The target is a nucleoside deaminase from Pseudomonadota, possibly a single domain of the full protein. Its binding site spans a largely hydrophobic face of β-strands, the helices beside them and the surrounding loops.

Target sequence: MLSVLVHKGQIIGRGHNQRIQSGSVIRHGETDCLERAGRLPAEVYAESTLYTTLSPCIMCSGTVLLYKIPRVVISENLNFTGEEELLKSRGVDVMVINDIETIAMMRSFIQENPTIWHEDIGERSVDEEGSGPPLYS

The starting design was a helical minibinder of 66 residues: MDVFEEAREIIEEFEDDEDAAEEILYIFADEILRRERENAGNEDADREAARDLVILLTLLEERDFF

Predicted complex (target, then binder):
């Protein structure tokens, strides 16, 4: 998961998931991106677009809302759909590209790294986990 | 424009220096964004630049920057 924060056509922050590199469970691409962009005035966030490779989870969507980032561009949402509807309901402009090649690249990554993927989205990688009470289905 | 082909050529050219390849790919991303600013207000141009940018980000992720 990789993200960039863009303000007036300039990349002012970039981040990637830190689960493997530093053992972080909090720094996803989006949250790492905001951390590395550094301390910024509120008006900078409010004039920014977040570009990210994956639909933002509840944690990362919360940072978008907290800092009032008005626009999010998502590479694809077929392999995972996060809190896009929450973001839209709060007035965030959400654009999902869903280019066929990016979907295929992400699917290949998931097939090669199933444990890392399931951990990062907060799921168990067991066959029966989807048979419990519906939480997000 | 074929963002996949251009980005893969950069990756191959700098395969022995992953940090340099990453920085050059971010320069490429800045160029895509610069062209978007020059075409502000054109919905088709805005979507095309967004598409190219997230494709480039996905290629960066494929290189194990994840």

The binder's third helix made most of the contacts, supported by its second helix and C-terminal tail. Nothing was measured in the laboratory: all structures and outcomes were computational predictions.

## Candidate 1: F4A/I55F/L57M

F4A/I55F/L57M was predicted to be neutral. Binder Ala4 lost the phenylalanine's packing against target Glu101 and Met105, while Phe55 met target Glu101 instead of Asp99 and Thr102. Binder Met57 reached further across the strands. Gains and losses may have cancelled, and the starting design remained the current lead.

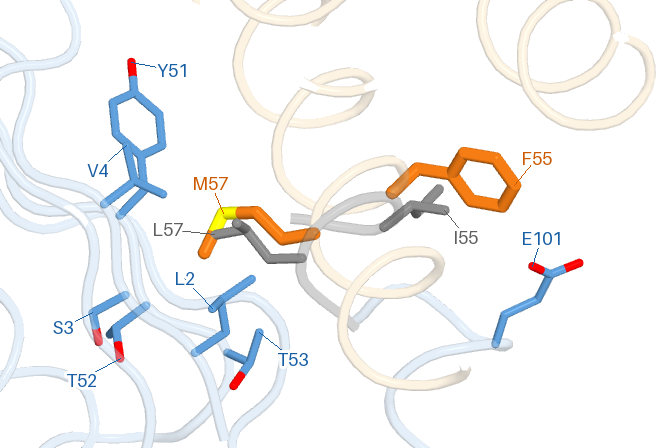
L57M and I55F, with old side chains in gray, new ones in orange, and target residues including Val4, Tyr51 and Glu101 in blue. Only one of the repeated predictions is pictured each time, with dashes for its possible hydrogen bonds; the text counts only contacts that most of the models share.

## Candidate 2: F65N

F65N, in the binder's tail, improved predicted binding and was carried forward. A backbone hydrogen bond to target His16 disappeared, and Asn65 only grazed target Ile20 and Phe109. Elsewhere, binder Glu22 gained a salt bridge to target Arg14. The new side chain's own contacts did not explain the gain.

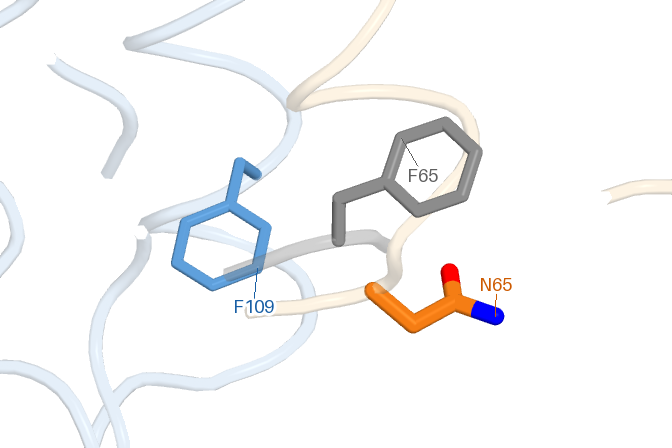
F65N near target Phe109, with the old binder laid onto the new pose.

## Candidate 3: Y26N/A29L/L33P

With Y26N/A29L/L33P in the second helix, predicted affinity fell sharply. Binder Asn26 replaced aromatic packing against target Val4 and Arg14 with a hydrogen bond to that arginine, which lost its salt bridges to binder Glu22 and Glu23. Binder Leu29 rested against target Ile11, and Pro33 kept the leucine's partners. Proline may have distorted the helix, but no mutation was tested alone.

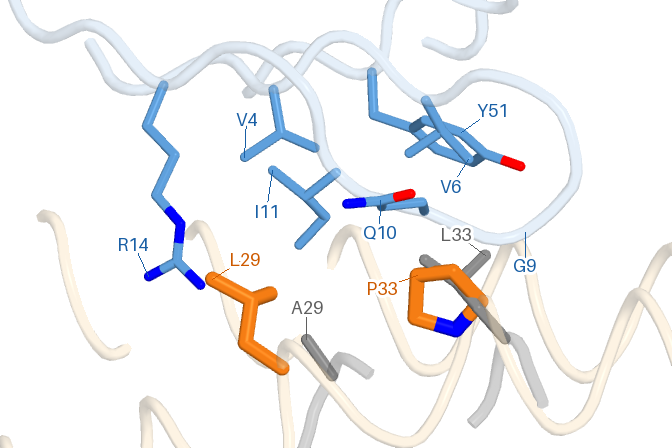
L33P and A29L beside target Val6, Gly9 and Ile11.

## Candidate 4: L53I

L53I, in the third helix, was predicted to be beneficial and joined the current lead. Both side chains lay against target Tyr51, but binder Leu33 now reached that ring too, and binder Asp64 and Phe66 gained contacts with target His16 and Arg19, respectively. Isoleucine's different branching may have let the helices settle more snugly.

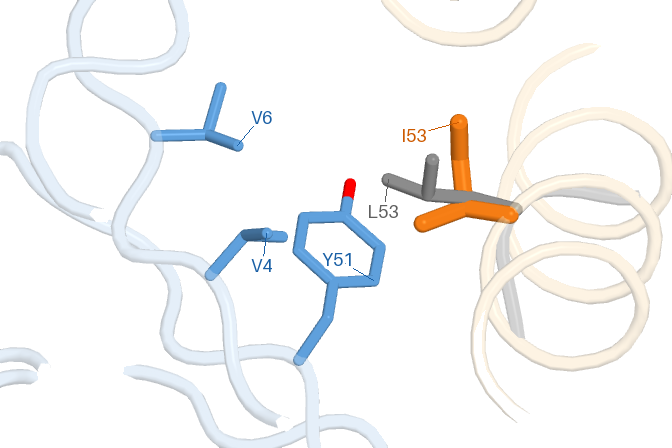
L53I with target Val4, Val6 and Tyr51.

## Candidate 5: I53H

I53H greatly reduced predicted binding, so isoleucine stayed. The binder could no longer be placed reliably, leaving no new contacts to interpret. A polar imidazole probably suited the surface at target Tyr51 less well than either aliphatic side chain had.

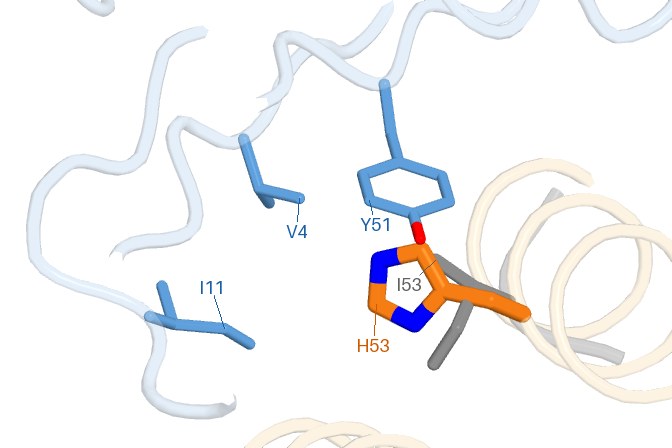
I53H with target Val4, Ile11 and Tyr51.

## Candidate 6: L57W

L57W was predicted to be strongly deleterious. Leu57, in the binder's third helix, had nestled among target Leu2, Val4 and Tyr51, whereas the tryptophan variant gave no dependable binding geometry. Since flexible methionine had been tolerated in candidate 1, the rigid indole was probably too bulky.

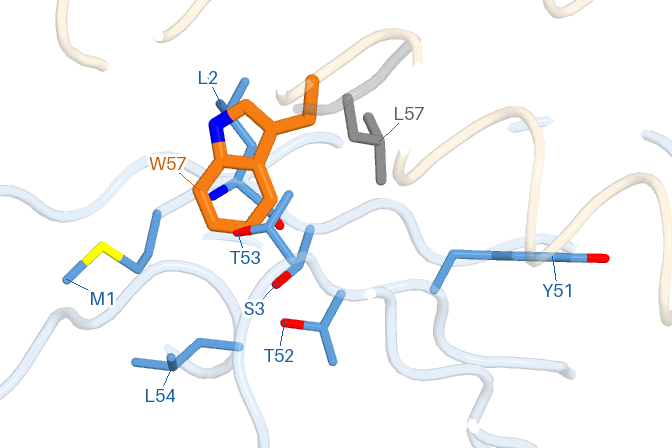
L57W laid onto the earlier design's pose, near target Leu2, Tyr51 and Thr53.

## Candidate 7: A50T

Predicted affinity fell with A50T, in the third helix. Threonine touched target Val73 as alanine had, but contacts with target Gly9 and Arg19 were lost elsewhere. A larger, branched side chain may have nudged the binder out of position.

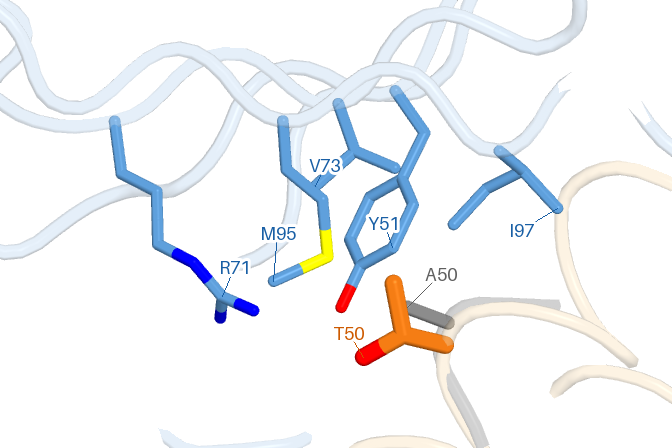
A50T facing target Tyr51, Val73 and Ile97.

## Candidate 8: E61V

E61V, late in the third helix, left predicted binding essentially unchanged and was not kept. Glutamate had formed hydrogen bonds with target Thr53 and the Met1 backbone. Valine lost these but packed against target Met1, Leu2, Thr53 and Phe109, so nonpolar contact may have compensated.

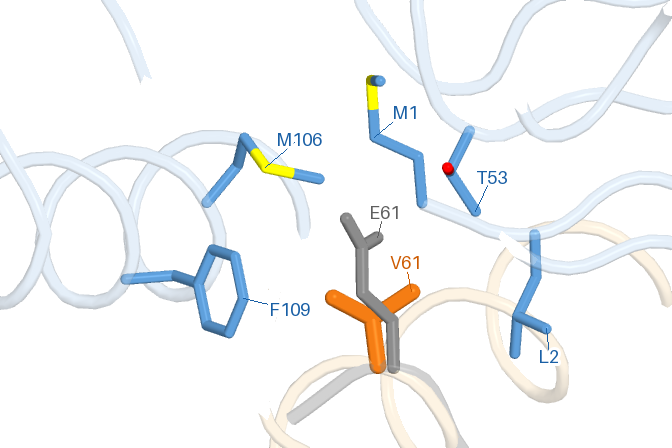
E61V among target Met1, Leu2, Thr53 and Phe109.

## Candidate 9: L33E/L60E/D64E

L33E/L60E/D64E caused a large fall in predicted affinity, and no trustworthy complex emerged. In the current lead, Leu33 had covered target Val6, Gly9, Ile11 and Tyr51, Leu60 had brushed target Leu2, and Asp64 had hydrogen-bonded to target His16. Placing charge against hydrophobic strands was a plausible cause, although the mutations' effects could not be separated.

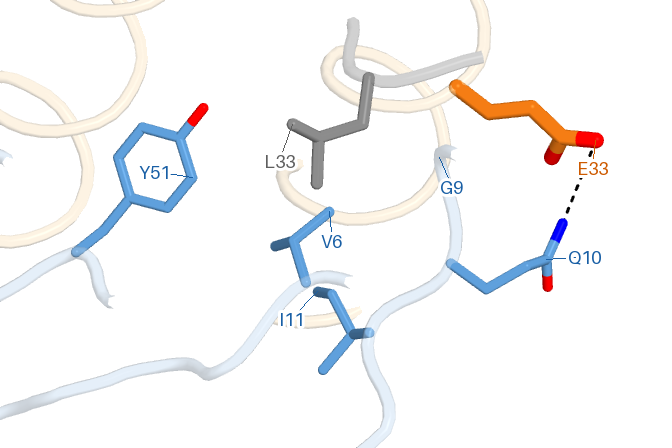
L33E with target Val6, Ile11 and Tyr51.

## Candidate 10: L33R/L59F/E62R

Predicted binding was severely reduced by L33R/L59F/E62R. Of the leucine's partners, binder Arg33 retained only target Gly9, while binder Phe59 and Arg62 still met target Met105. Losing hydrophobic cover at position 33 would fit candidate 9, but the other mutations could also have contributed.

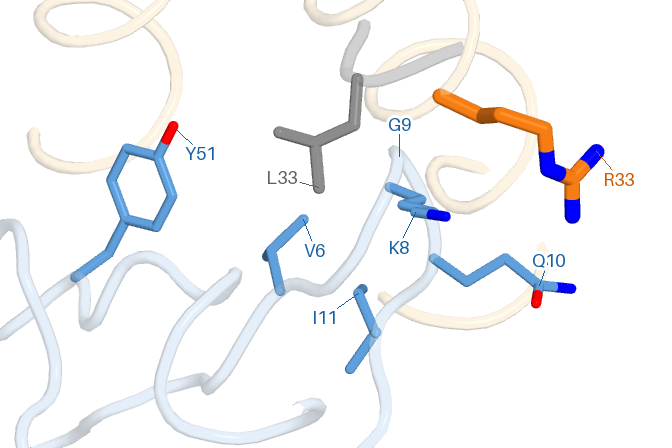
L33R with target Val6, Gly9, Ile11 and Tyr51.

## Candidate 11: V54Q

V54Q, in the third helix, was predicted to be deleterious. Glutamine kept valine's contacts with target Ser75 and Ile97 and added others, including hydrogen bonds to the backbone of target Thr52 and Val73. However, binder Glu22, Ala50 and Asp64 each lost an interaction. Accommodating a longer, polar side chain may have cost more than its new bonds returned.

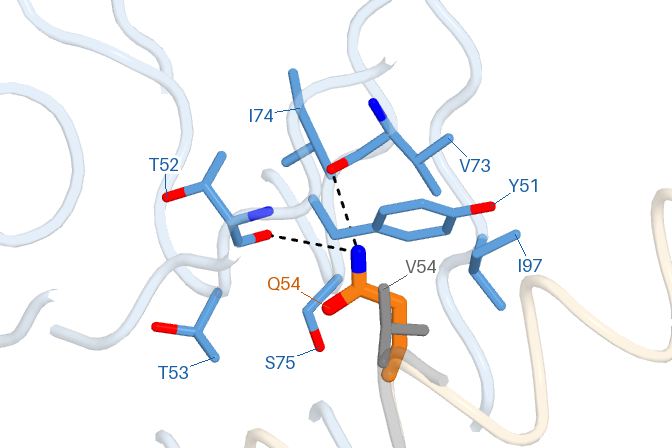
V54Q beside target Thr52, Val73, Ser75 and Ile97.

## Candidate 12: E61Q

Predicted affinity rose with E61Q, and this candidate became the current lead. Glutamine kept the hydrogen bond to target Thr53 and added packing against target Phe109, though the bond to the target's Met1 backbone was absent in this model. Together with the neutral valine result, this suggested a benefit from removing the charge while preserving hydrogen bonding.

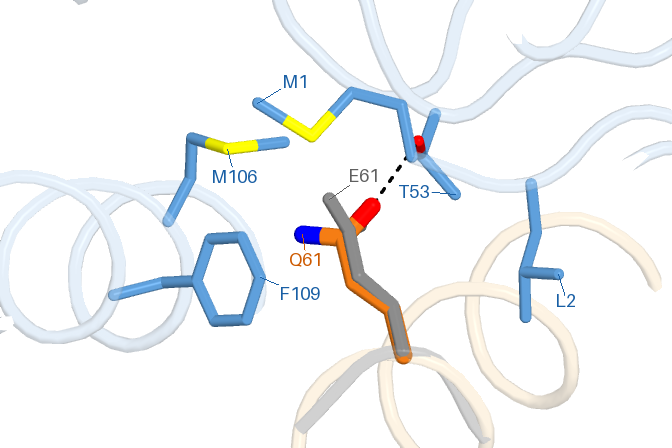
E61Q among target Met1, Leu2, Thr53 and Phe109.

## Candidate 13: R37N

R37N, in the second helix, was predicted to be neutral and was not adopted. Asparagine gave up arginine's hydrogen bond to the backbone of target Lys8 but lay against target Lys8 and Gly9. Neither that bond nor the positive charge appeared essential.

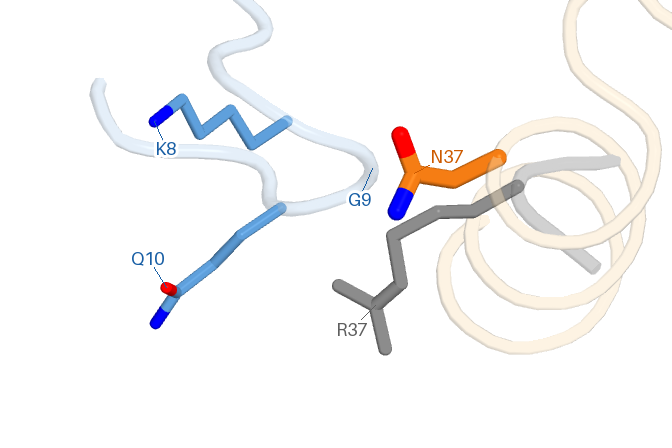
R37N next to target Lys8, Gly9 and Gln10.

## Candidate 14: A50V

A50V reduced predicted binding. Valine reached target Tyr51 and Ile97 as well as Val73, but binder Leu33 lost target Tyr51 and binder Leu57 lost target Leu2. As with threonine, extra bulk seemed to disturb packing elsewhere, pointing to size or branching more than polarity.

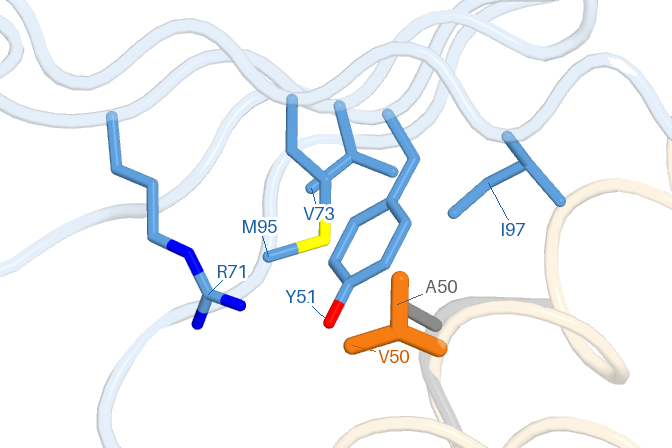
A50V facing target Tyr51, Val73 and Ile97.

## Candidate 15: F4W/R37Y/L60I

F4W/R37Y/L60I was predicted to be beneficial, and all three mutations were carried forward. Trp4, in the binder's first helix, added target Thr102 to the existing contacts with Glu101 and Met105. Binder Tyr37 lay against target Lys8 and Gly9 without arginine's hydrogen bond, and binder Ile60 still met target Leu2. A backbone hydrogen bond also formed between binder Arg34 and target Gly9. Broader aromatic packing may have helped, but no single mutation could be credited.

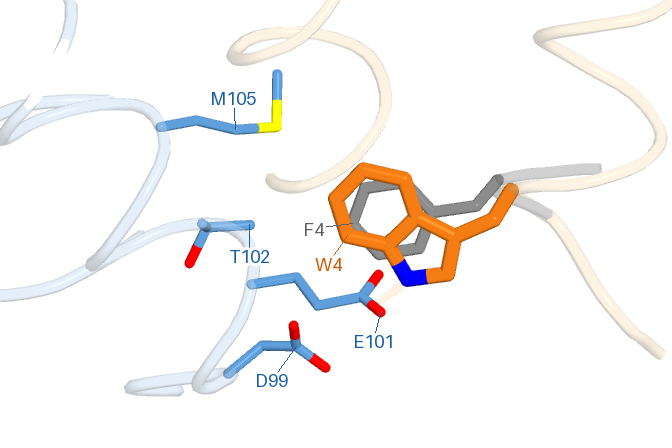
F4W beside target Glu101, Thr102 and Met105.

## Candidate 16: E62I

With E62I, near the end of the third helix, predicted affinity fell. Isoleucine kept glutamate's contact with target Met105 and reached target Phe109, which binder Gln61 no longer touched. Packing against target His16 and Asn17 was also lost. The new side chain may have competed with its neighbor and shifted the tail.

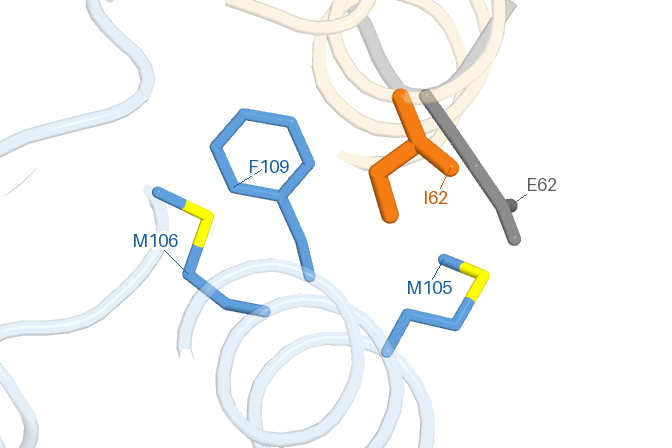
E62I with target Met105, Met106 and Phe109.

## Candidate 17: L56V

Predicted binding was about the same with L56V, and the current lead was retained. Neither side chain at this third-helix position made persistent contact with the target, which probably explained the tolerance.

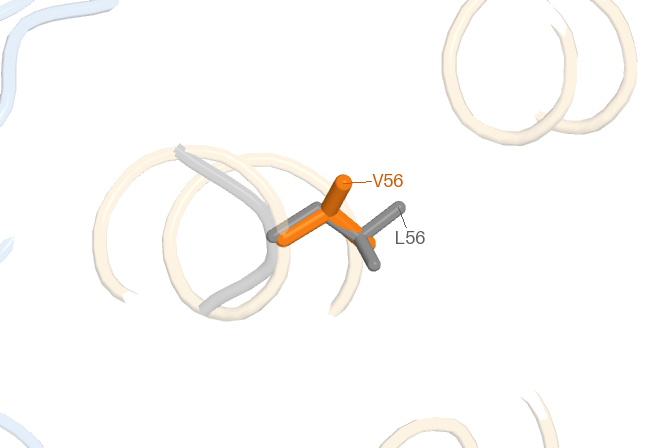
L56V, with no target residue close enough to be drawn.

## The resulting design and what the predictions favor

Candidate 15 was the best design overall, with predicted binding greatly improved over the start. It carried F4W/R37Y/L53I/L60I/E61Q/F65N.

Final sequence: MDVWEEAREIIEEFEDDEDAAEEILYIFADEILRREYENAGNEDADREAARDIVILLTLIQERDNF

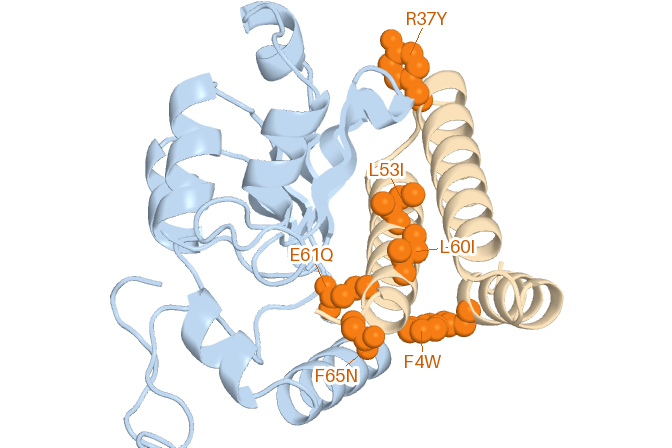
The whole final complex, with the target in pale blue, the binder in pale orange and side chains that differ from the start as orange spheres.

The predictions favor a closely fitted aliphatic surface against the target's strands. On the binder, this means a small Ala50 opposite target Val73, Val54 against target Ser75 and Ile97, and Leu33, Ile53 and Leu57 around target Tyr51. Binder Trp4, Ile55, Thr58 and Leu59 cover the target helix at Thr102 and Met105, although their individual contributions were not isolated.

Around this core, the predictions favor an uncharged hydrogen-bonding glutamine at binder position 61, glutamate over isoleucine at 62, and asparagine over phenylalanine at 65. Binder Glu23 and Tyr26 engage target Arg14, and binder Phe66, never mutated, packs broadly near target Phe109 and Trp117. Binder positions 37 and 56 appear more permissive.

The changes to avoid are added bulk at binder positions 50 and 57, larger polar side chains at 53 and 54, and probably charge or proline at 33, which was only varied in combination. Extra local contacts did not raise predicted affinity at 50, 54 or 62, where they came with losses elsewhere in the interface.